One arginine dominates this site. It sits in a helix on the target's surface, positively charged and flanked by tyrosines, and the starting antibody reaches it with acidic side chains from both of its chains. The target is a DNA-binding protein from Thermoproteota, and the sequence shown may be only one of its domains. Every structure and every shift in binding described here was computed, not measured.

Target: MPEYEFLRKNADSFYRNAKQLLEQGEYNLAAFNLEQAMQLMLKYLLASRLGEFPRTHSLRRLFREIKDLCPRLWEFYEDNASVVGNVESAYIASRYYPVDFQEVEVREMLSAYEEFLEVLRGCLGNP
Starting antibody, heavy then light chain: VH: EVQLVESGGGLVKPGGSLKLSCAASGFTFSESYMSWVRQSPEKRLEWVAEVEPIGFFTYYPDTLTGRFTISRDNAKNTLYLEMTSLRSEDTAMYYCASVLLGSDYWGQGTLVTVSA VL: DIVMTQSPSSLAVSVGEKVTMSCRSSQSIKAAHNKLNALAWFQQKPGQSPKMLIYWYSTRSSGVPDRFTGSGSGTDFTLTISSVQAEDLAVYYCKQYKEDDTFGGGTKLEIK

Predicted complex (target, then binder):
């Protein structure tokens, strides 16, 4: 059993939670769950390829660390920098004061996460 | 009122281990991000570790990964920092800290001295 | 890591004078969603732990006097004390929290 599978399983739980929270109108919480999901999937890729991962919450750093391992994910980050920046902001805001994420923003973040997953699976060689 | 009280500091030889505690009160500990920040004798501040409210995920600078472990016990409202393989450059005042809705809270610190 | 550089390292002023100190980040620390710089200023008086004065680069923390003002443009940030009081004797630190937290080296304010 890969010892890093808990990262993927937890990320999937955050993703499912985000979808439920979005439909309930809990946009700030949905955004936070999407940030956690993306963060954990990036760590899962790094762990799967390198046997370890940085203990950071910085999405920009995590994408930078995977650039040579999965150039398609770096291209995703460059093409989607604004929406990934919004995802990252959900983590920052959880500590200082709630930001007011709107439904349309969270739906864009969700769509970007789903594209991110498709690209990431290609790098892992999984269906 | 919010209170954070660190303990467990002291003098330790290089290569030794030490576990710090931070007793928290006056706020909902289980809903807060908690951090350790240290201050060197040269007065430089450095973030050391962070743990999210549930205690599942921890964060560290690369230079400290593998030697320091942050943990929390939400039933006891207590934050911990376990330090191993201590070096002279780990000599510092160790603060526990949290940010709550536009304010911050710090303990008074506990001194760790690593010396032969 | 995002490097935070503060200047000057120290300065001395008389009570009532205006003080300006600066902090520079090695890259942008602007949060994408709210368009605010993720920067905090801390005051540490002798023998005390740090206390946050400013967060989101320009918002005063609860209970902080109006004489403390944070501002910034690009990667350059400024803490201003409009009329220094004797109790403002301290070291002032900036910190970014856009990514993993990093602190500047501090500016020591002395009162003549």
């Amino acid at each position: 059993m890969p010892e890093y599978e808990f990262l993927r399983k937890n990320a999937d739980s955050f993703y499912r939670n985000a979808k439920q929270l979005l439909e309930q109108g809990e946009y700030n919480l949905a955004a936070f769950n999407l940030e956690q999901a993306m963060q954990l999937m990036l760590k899962y890729l790094l762990a799967s390829r390198l046997g370890e991962f940085p203990r950071t919450h910085s999405l920009r750093r995590l994408f930078r660390e995977i650039k040579d391992l999965c150039p398609r994910l770096w291209e995703f980050y460059e093409d989607n920098a604004s929406v990934v920046g919004n995802v990252e902001s959900a983590y920052i805001a959880s500590r200082y004061y709630p930001v007011d994420f709107q439904e349309v923003e969270v739906r864009e973040m969700l769509s970007a996460y789903e594209e991110f997953l498709e690209v990431l699976r290609g790098c892992l060689g999984n269906p | 009122e919010v209170q954070l009280v660190e303990s467990g500091g002291g003098l330790v030889k290089p290569g030794g281990s030490l576990k710090l505690s931070c007793a928290a009160s006056g706020f909902t500990f289980s809903e807060s991000y908690m951090s350790w920040v240290r201050q060197s004798p040269e007065k430089r501040l450095e973030w050391v570790a962070e743990v999210e409210p549930i205690g599942f995920f921890t964060y560290y600078p690369d230079t400290l990964t593998g030697r320091f472990t942050i943990s929390r016990d939400n039933a006891k409202n207590t934050l911990y920092l376990e330090m191993t393989s201590l070096r002279s450059e780990d000599t510092a005042m160790y603060y526990c800290a949290s940010v709550l809705l536009g304010s911050d809270y710090w303990g008074q610190g506990t001194l760790v001295t690593v010396s032969a | 890591d995002i490097v935070m550089t503060q200047s000057p390292s120290s300065l001395a002023v008389s009570v009532g004078e205006k003080v300006t100190m600066s902090c520079r980040s090695s890259q942008s620390i602007k949060a994408a969603h709210n368009k605010l710089n993720a920067l905090a200023w801390f005051q540490q008086k002798p023998g005390q732990s740090p206390k946050m004065l400013i967060y989101w680069y320009s918002t005063r923390s609860s209970g902080v006097p109006d004489r403390f003002t944070g501002s910034g443009s690009g990667t350059d940030f400024t803490l201003t004390i409009s009329s220094v009081q004797a109790e403002d004797l301290a070291v002032y630190y900036c910190k970014q929290y856009k990514e993993d937290d990093t602190f500047g080296g501090g500016t020591k304010l002395e009162i003549k």

Numbering runs sequentially along each chain. Binder residues are labelled heavy-chain or light-chain; all others belong to the target. The arginine is R95. In the starting model, heavy-chain E50 and light-chain D101 both formed salt bridges with it, while heavy-chain Y33 packed on it and on Y91. Nearby, light-chain E99 and D100 paired with R60 and R61, and heavy-chain Y59 lay over the loop R55, T56 and H57.

The first candidate carried two light-chain changes, A31→H in CDR-L1 and Y97→L in CDR-L3. With both applied, binding was predicted to go down, by a large margin. A31 had made only light contact with S89, but Y97 had packed on I92 and Y96. The model could not place either new side chain with confidence. Leucine cannot offer an aromatic ring to Y96, which may be part of the loss. The starting design remained the running best.

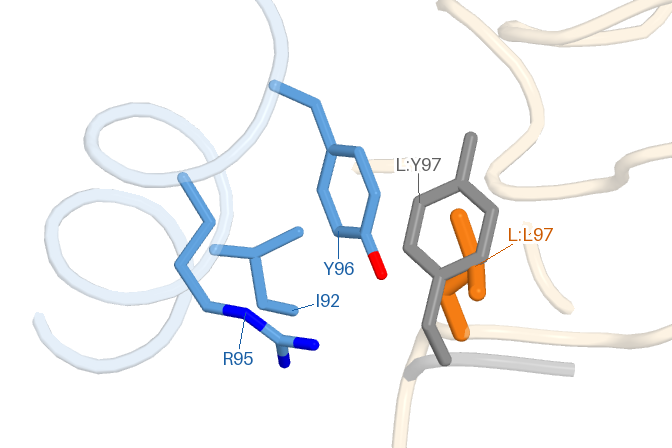
Close-up of light-chain Y97→L, with the old side chain in gray, the new one in orange and target residues I92, R95 and Y96 in blue. The close-ups each come from a single predicted structure, whose polar contacts are dashed; the text follows the consensus of the predictions, so the two can differ.

The next candidate paired heavy-chain E50→L, in CDR-H2, with light-chain A32→Y, in CDR-L1. In silico, its affinity declined far below the running best. E50 had bonded to Y91 and R95, and A32 had packed on G85; neither replacement settled into a reliable position. Leucine has no charge to answer R95, a likely contributor, though the bulky tyrosine may have hurt too. Neither change was kept.

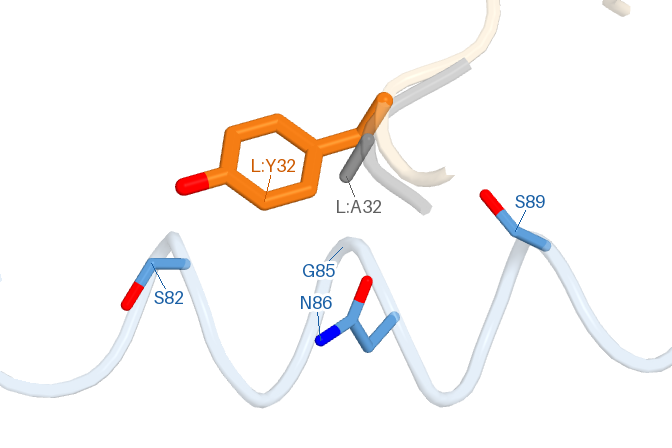
Close-up of light-chain A32→Y beside target residues S82, G85, N86 and S89.

Position 50 came up again in a candidate with heavy-chain E50→Y, heavy-chain V99→Y in CDR-H3 and light-chain N34→M in CDR-L1. As modelled, it was seemingly a weaker binder than the running best. Y50 still packed on R95 and hydrogen-bonded to it, Y99 kept V99's packing on Y96, and M34 gained packing on V99 of the target. What vanished was the E50 salt bridge, and a neutral tyrosine probably could not make up for that charge. The three changes were dropped together.

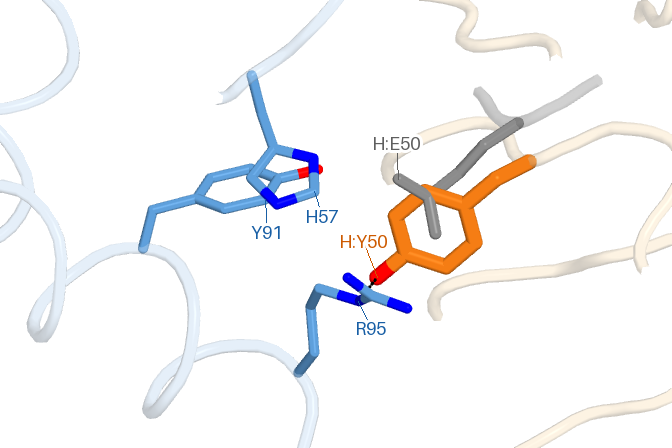
Close-up of heavy-chain E50→Y beside target residues H57, Y91 and R95.

Heavy-chain T58→S, in CDR-H2, and light-chain A31→D, in CDR-L1, were then combined. The predicted effect on binding was positive. S58 touched R55 as lightly as T58 had, whereas D31 formed a hydrogen bond with S89 that alanine could not. That new polar contact is the likelier source of the gain, even though light-chain K98 lost its salt bridge with E88. Both changes were carried forward in a new running best.

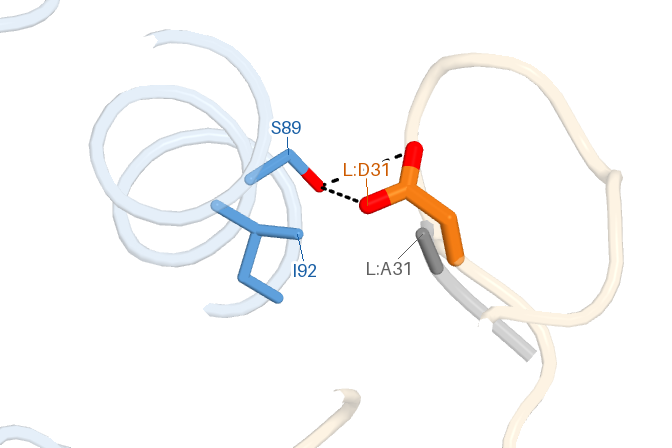
Close-up of light-chain A31→D beside target residues S89 and I92.

A further candidate reversed one of these, with light-chain D31→A, and added light-chain L36→K, also in CDR-L1. Once both were considered, binding was expected to decrease relative to the running best. The hydrogen bond to S89 disappeared, while position 36 had no steady target contact before or after. This fits the idea that D31 was helping, although a buried or strained lysine cannot be excluded. The running best kept D31 and L36.

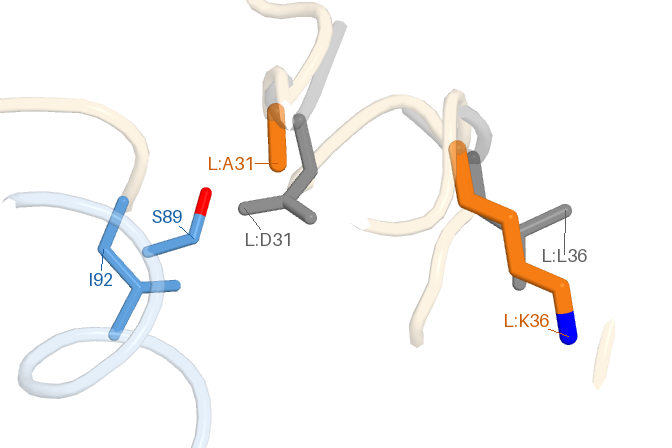
Close-up of light-chain D31→A and L36→K beside target residues S89 and I92.

Two CDR-L3 changes followed, light-chain E99→D and D101→P. Put simply, they were predicted to make the antibody stick to the target less tightly. D99 kept the salt bridge with R60 and hydrogen-bonded to S58. P101, however, only grazed H57, and the salt bridge from D101 to R95 was gone. Losing that charge is the plainest explanation, though the shorter acid at 99 may have contributed. Both were set aside.

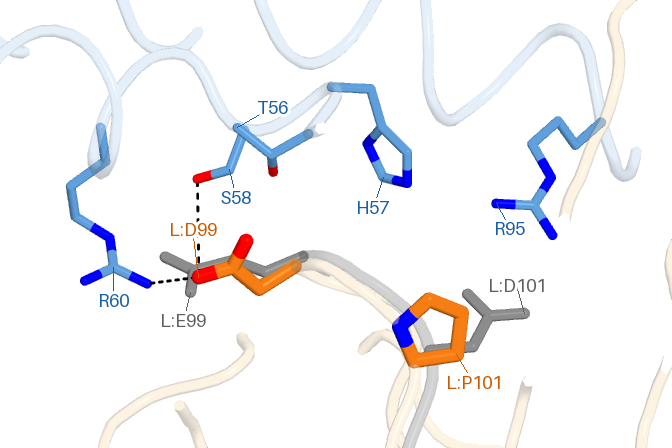
Close-up of light-chain E99→D and D101→P beside target residues T56, H57, S58, R60 and R95.

Heavy-chain G102→A, in CDR-H3, was joined by light-chain A32→P, in CDR-L1. With these applied, binding was predicted to go down sharply. Yet the contacts hardly moved: position 102 still brushed Y96, and position 32 still packed on G85. The interface therefore does not explain the result. Proline restricts the backbone, so loop shape is one possibility. The running best was unchanged.

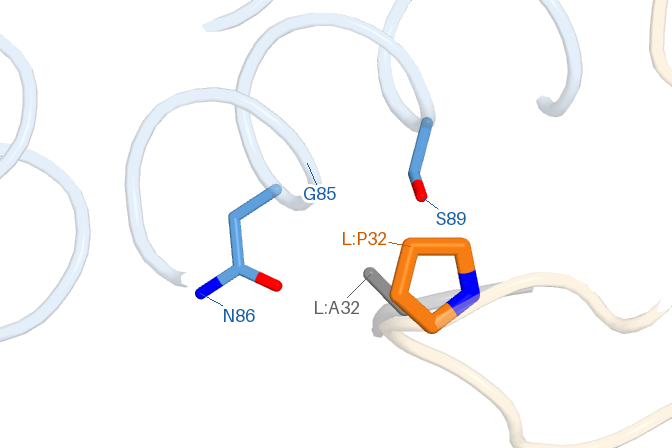
Close-up of light-chain A32→P beside target residues G85, N86 and S89.

The following candidate combined heavy-chain F57→N, in CDR-H2, with light-chain K98→Y, in CDR-L3. In silico, its affinity improved over the running best. F57 had packed on F14 and L40; N57 gave that up for a hydrogen bond to Q36. K98 had only light contact with E88 and I92, while Y98 packed on R60 and hydrogen-bonded to it. An uncharged aromatic plausibly suits an arginine better than a lysine does, but the two changes cannot be separated. Both were kept.

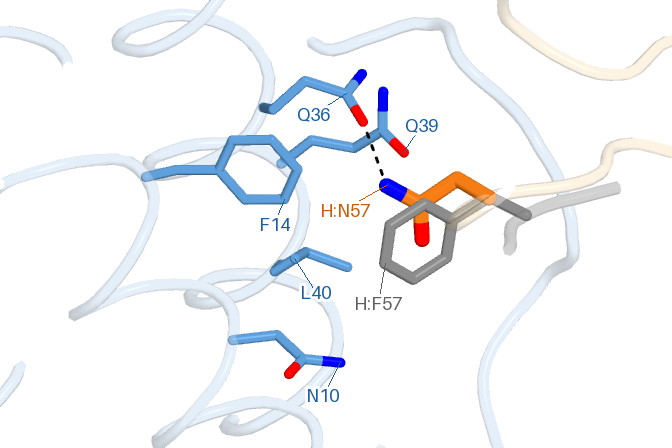
Close-up of heavy-chain F57→N beside target residues N10, F14, Q36, Q39 and L40.

Next came heavy-chain E52→N, in CDR-H2, with light-chain A32→S. As modelled, this antibody was seemingly a weaker binder than the running best. N52 lost E52's slight contact with Q36 and Y91, and hydrogen bonds from heavy-chain Y33 to S94 and Y59 to Q36 vanished as well. S32 kept its packing on G85 and added a hydrogen bond to that residue's backbone. The lost polar contacts on the heavy chain may have outweighed this gain. Neither change was adopted.

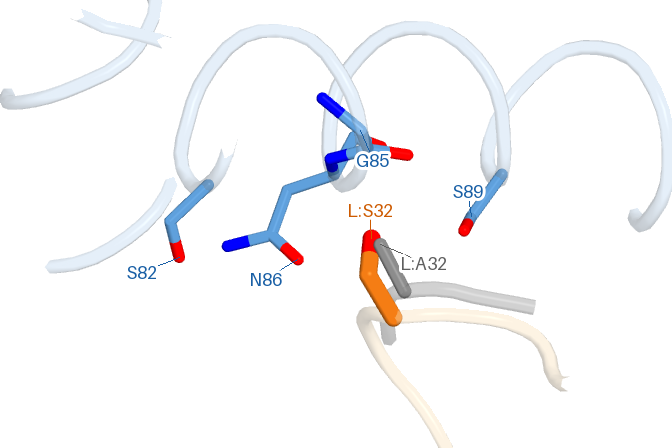
Close-up of light-chain A32→S beside target residues S82, G85, N86 and S89.

Light-chain A32→S returned alongside heavy-chain Y33→F, in CDR-H1. The predicted effect on binding was neutral. F33 held all of Y33's packing on F32, Y91, S94 and R95, losing only the hydrogen bond to S94, and S32 packed on G85 as alanine had. The aromatic ring seems to matter more here than the hydroxyl, unless serine quietly offset a loss. With no gain, the running best stayed as it was.

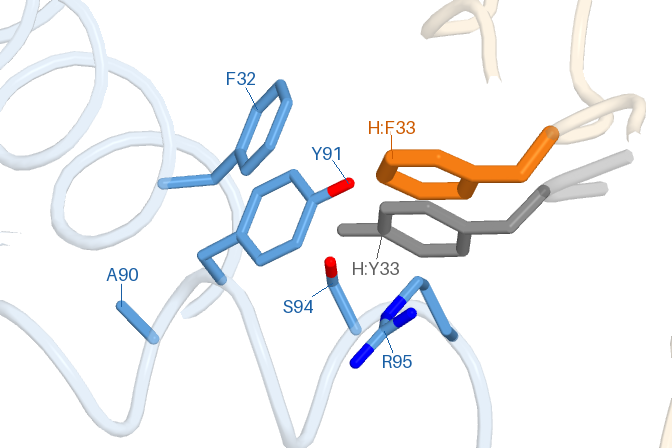
Close-up of heavy-chain Y33→F beside target residues F32, A90, Y91, S94 and R95.

Another candidate brought heavy-chain N57→Y and light-chain D101→S together. Once both were considered, binding was expected to decrease relative to the running best. Y57 packed on F14 and L40 and hydrogen-bonded to N10, giving up the bond to Q36. S101 made no steady contact, so R95 lost an acidic partner, probably the costlier event. The new aromatic packing did not rescue the design, and both changes were discarded.

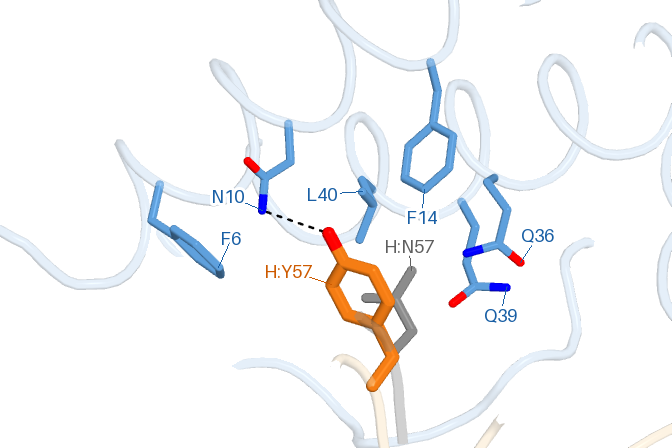
Close-up of heavy-chain N57→Y beside target residues F6, N10, F14, Q36, Q39 and L40.

The same N57→Y was also tried with light-chain Y98→W. Put simply, the pair was predicted to make the antibody stick to the target less tightly. Y57 again exchanged Q36 for N10, F14 and L40, while W98 still packed on R60 but lost the hydrogen bond. Fewer polar contacts may explain the drop, without showing which change cost more. N57 and Y98 stayed in place.

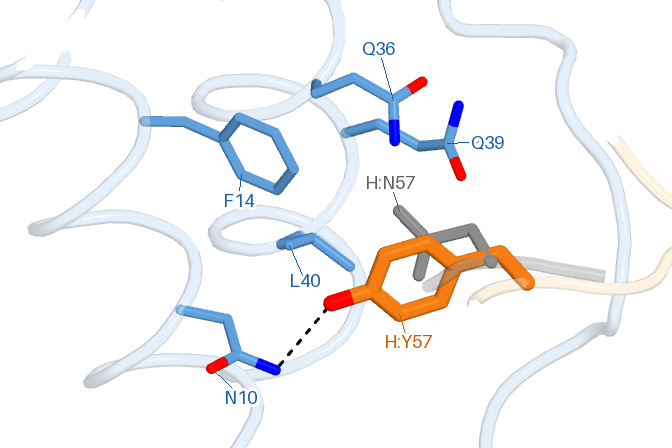
Close-up of heavy-chain N57→Y, from the candidate with light-chain Y98→W, beside target residues N10, F14, Q36, Q39 and L40.

Heavy-chain Y59→E, in CDR-H2, was paired with light-chain E99→H. With both applied, binding was predicted to go down. E59 still packed on R55, T56 and H57 but lost contact with Q36, Q39 and Y91. H99 held on to S58, yet the salt bridges from E99 to R60 and R64 were gone. Removing an acid from beside two arginines is a likely cost, as is losing the tyrosine's reach. The running best was retained.

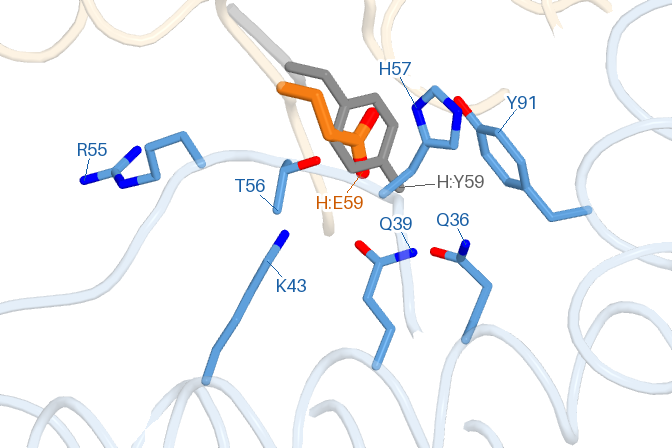
Close-up of heavy-chain Y59→E beside target residues Q36, Q39, K43, R55, T56, H57 and Y91.

Three changes arrived together: heavy-chain F56→N in CDR-H2, heavy-chain V99→T in CDR-H3 and light-chain A32→S in CDR-L1. In silico, the candidate's affinity improved over the running best. N56 made only light contact with F14 and Q36, T99 kept the packing on Y96 but not on R95, and S32 stayed against G85. Elsewhere, heavy-chain E52 gained a hydrogen bond to Q36. These modest shifts do not clearly account for the gain, and no single change can be credited. All three were carried forward.

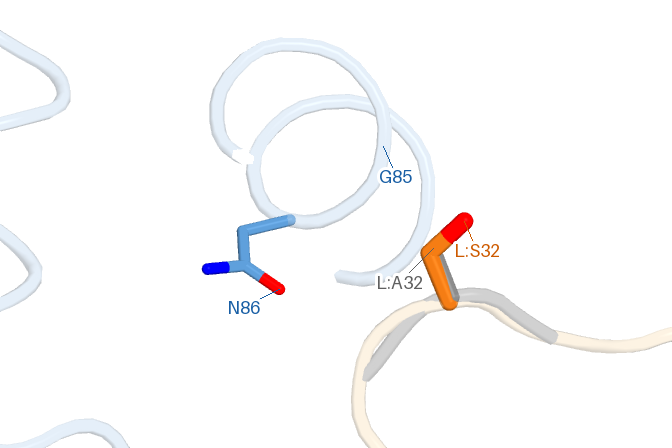
Close-up of light-chain A32→S beside target residues G85 and N86.

Heavy-chain Y59→H was then combined with light-chain D101→S. As modelled, the result was seemingly a much weaker binder than the running best. H59 kept a hydrogen bond to Q39 and most of the packing, adding a bond to Y91. S101, by contrast, had no steady contact, and its salt bridge with R95 was lost. The missing charge is again the likeliest reason, with some doubt over histidine's share. Neither change was kept.

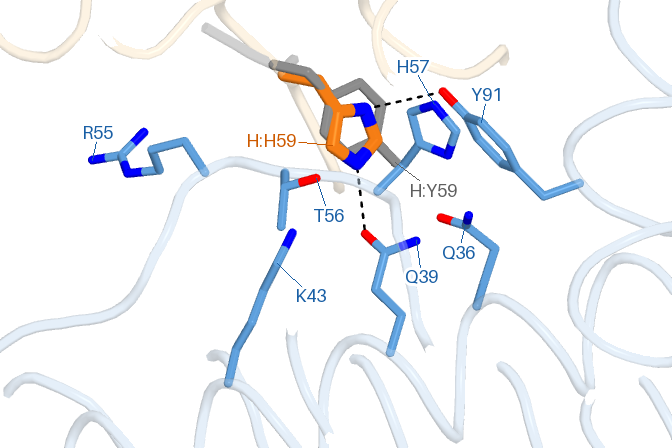
Close-up of heavy-chain Y59→H beside target residues Q36, Q39, K43, R55, T56, H57 and Y91.

One more candidate joined three heavy-chain changes, Y33→R, Y59→F and G102→D. The predicted effect on binding was strongly negative. R33 hydrogen-bonded to S94 but placed a positive charge close to R95. F59 kept Y59's packing and lost its hydrogen bond to Q39, while D102 lost the light contact with Y96 and Y97. Repulsion between like charges is a reasonable suspect, though the changes were not tested apart. All three were rejected.

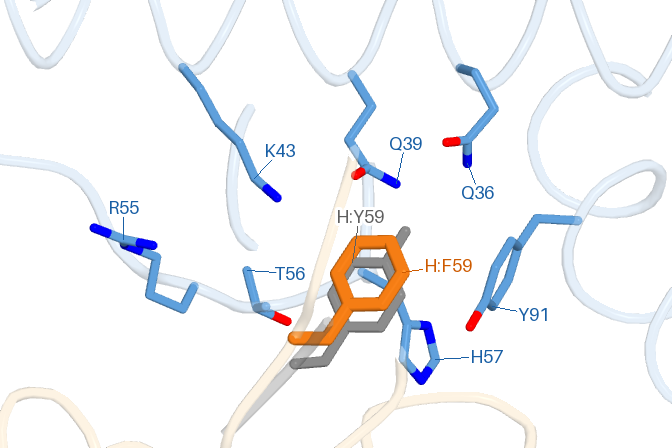
Close-up of heavy-chain Y59→F beside target residues Q36, Q39, K43, R55, T56, H57 and Y91.

The overall best was therefore the design with F56→N, V99→T and A32→S, built on the earlier T58→S, A31→D, F57→N and K98→Y. It was predicted to bind far better than the starting antibody.

Best design, heavy then light chain: VH: EVQLVESGGGLVKPGGSLKLSCAASGFTFSESYMSWVRQSPEKRLEWVAEVEPIGNNSYYPDTLTGRFTISRDNAKNTLYLEMTSLRSEDTAMYYCASTLLGSDYWGQGTLVTVSA VL: DIVMTQSPSSLAVSVGEKVTMSCRSSQSIKDSHNKLNALAWFQQKPGQSPKMLIYWYSTRSSGVPDRFTGSGSGTDFTLTISSVQAEDLAVYYCKQYYEDDTFGGGTKLEIK

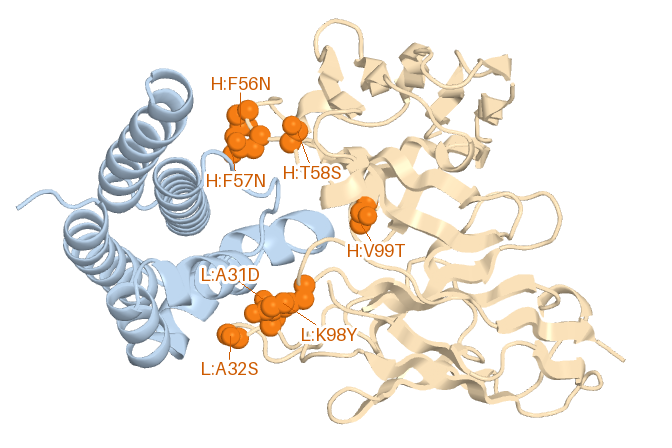
The whole final complex, with the target in pale blue, the binder in pale orange and the side chains that differ from the start as orange spheres.

Above all, the predictions favor answering this target's positive charge with acids. Heavy-chain E50 and light-chain D101 met R95, and every replacement tried at either position came with a predicted loss, though always beside other changes. Light-chain E99, facing R60 and R64, followed the same pattern. New positive charge near R95 is best avoided. Heavy-chain 33 favors an aromatic: phenylalanine held level, while arginine appeared in a much weaker candidate. Heavy-chain 59 favors tyrosine, since glutamate, histidine and phenylalanine all accompanied losses. On the light chain, aspartate at 31 suits S89, and tyrosine at 98 looks better beside R60 than lysine or tryptophan. Light-chain 32, against G85, favors a small residue; serine's results were mixed, but tyrosine and proline both coincided with large drops. At heavy-chain 57, asparagine near Q36 was favored over larger aromatics, even though those packed on F14 and L40. More packing, in other words, did not guarantee a better prediction.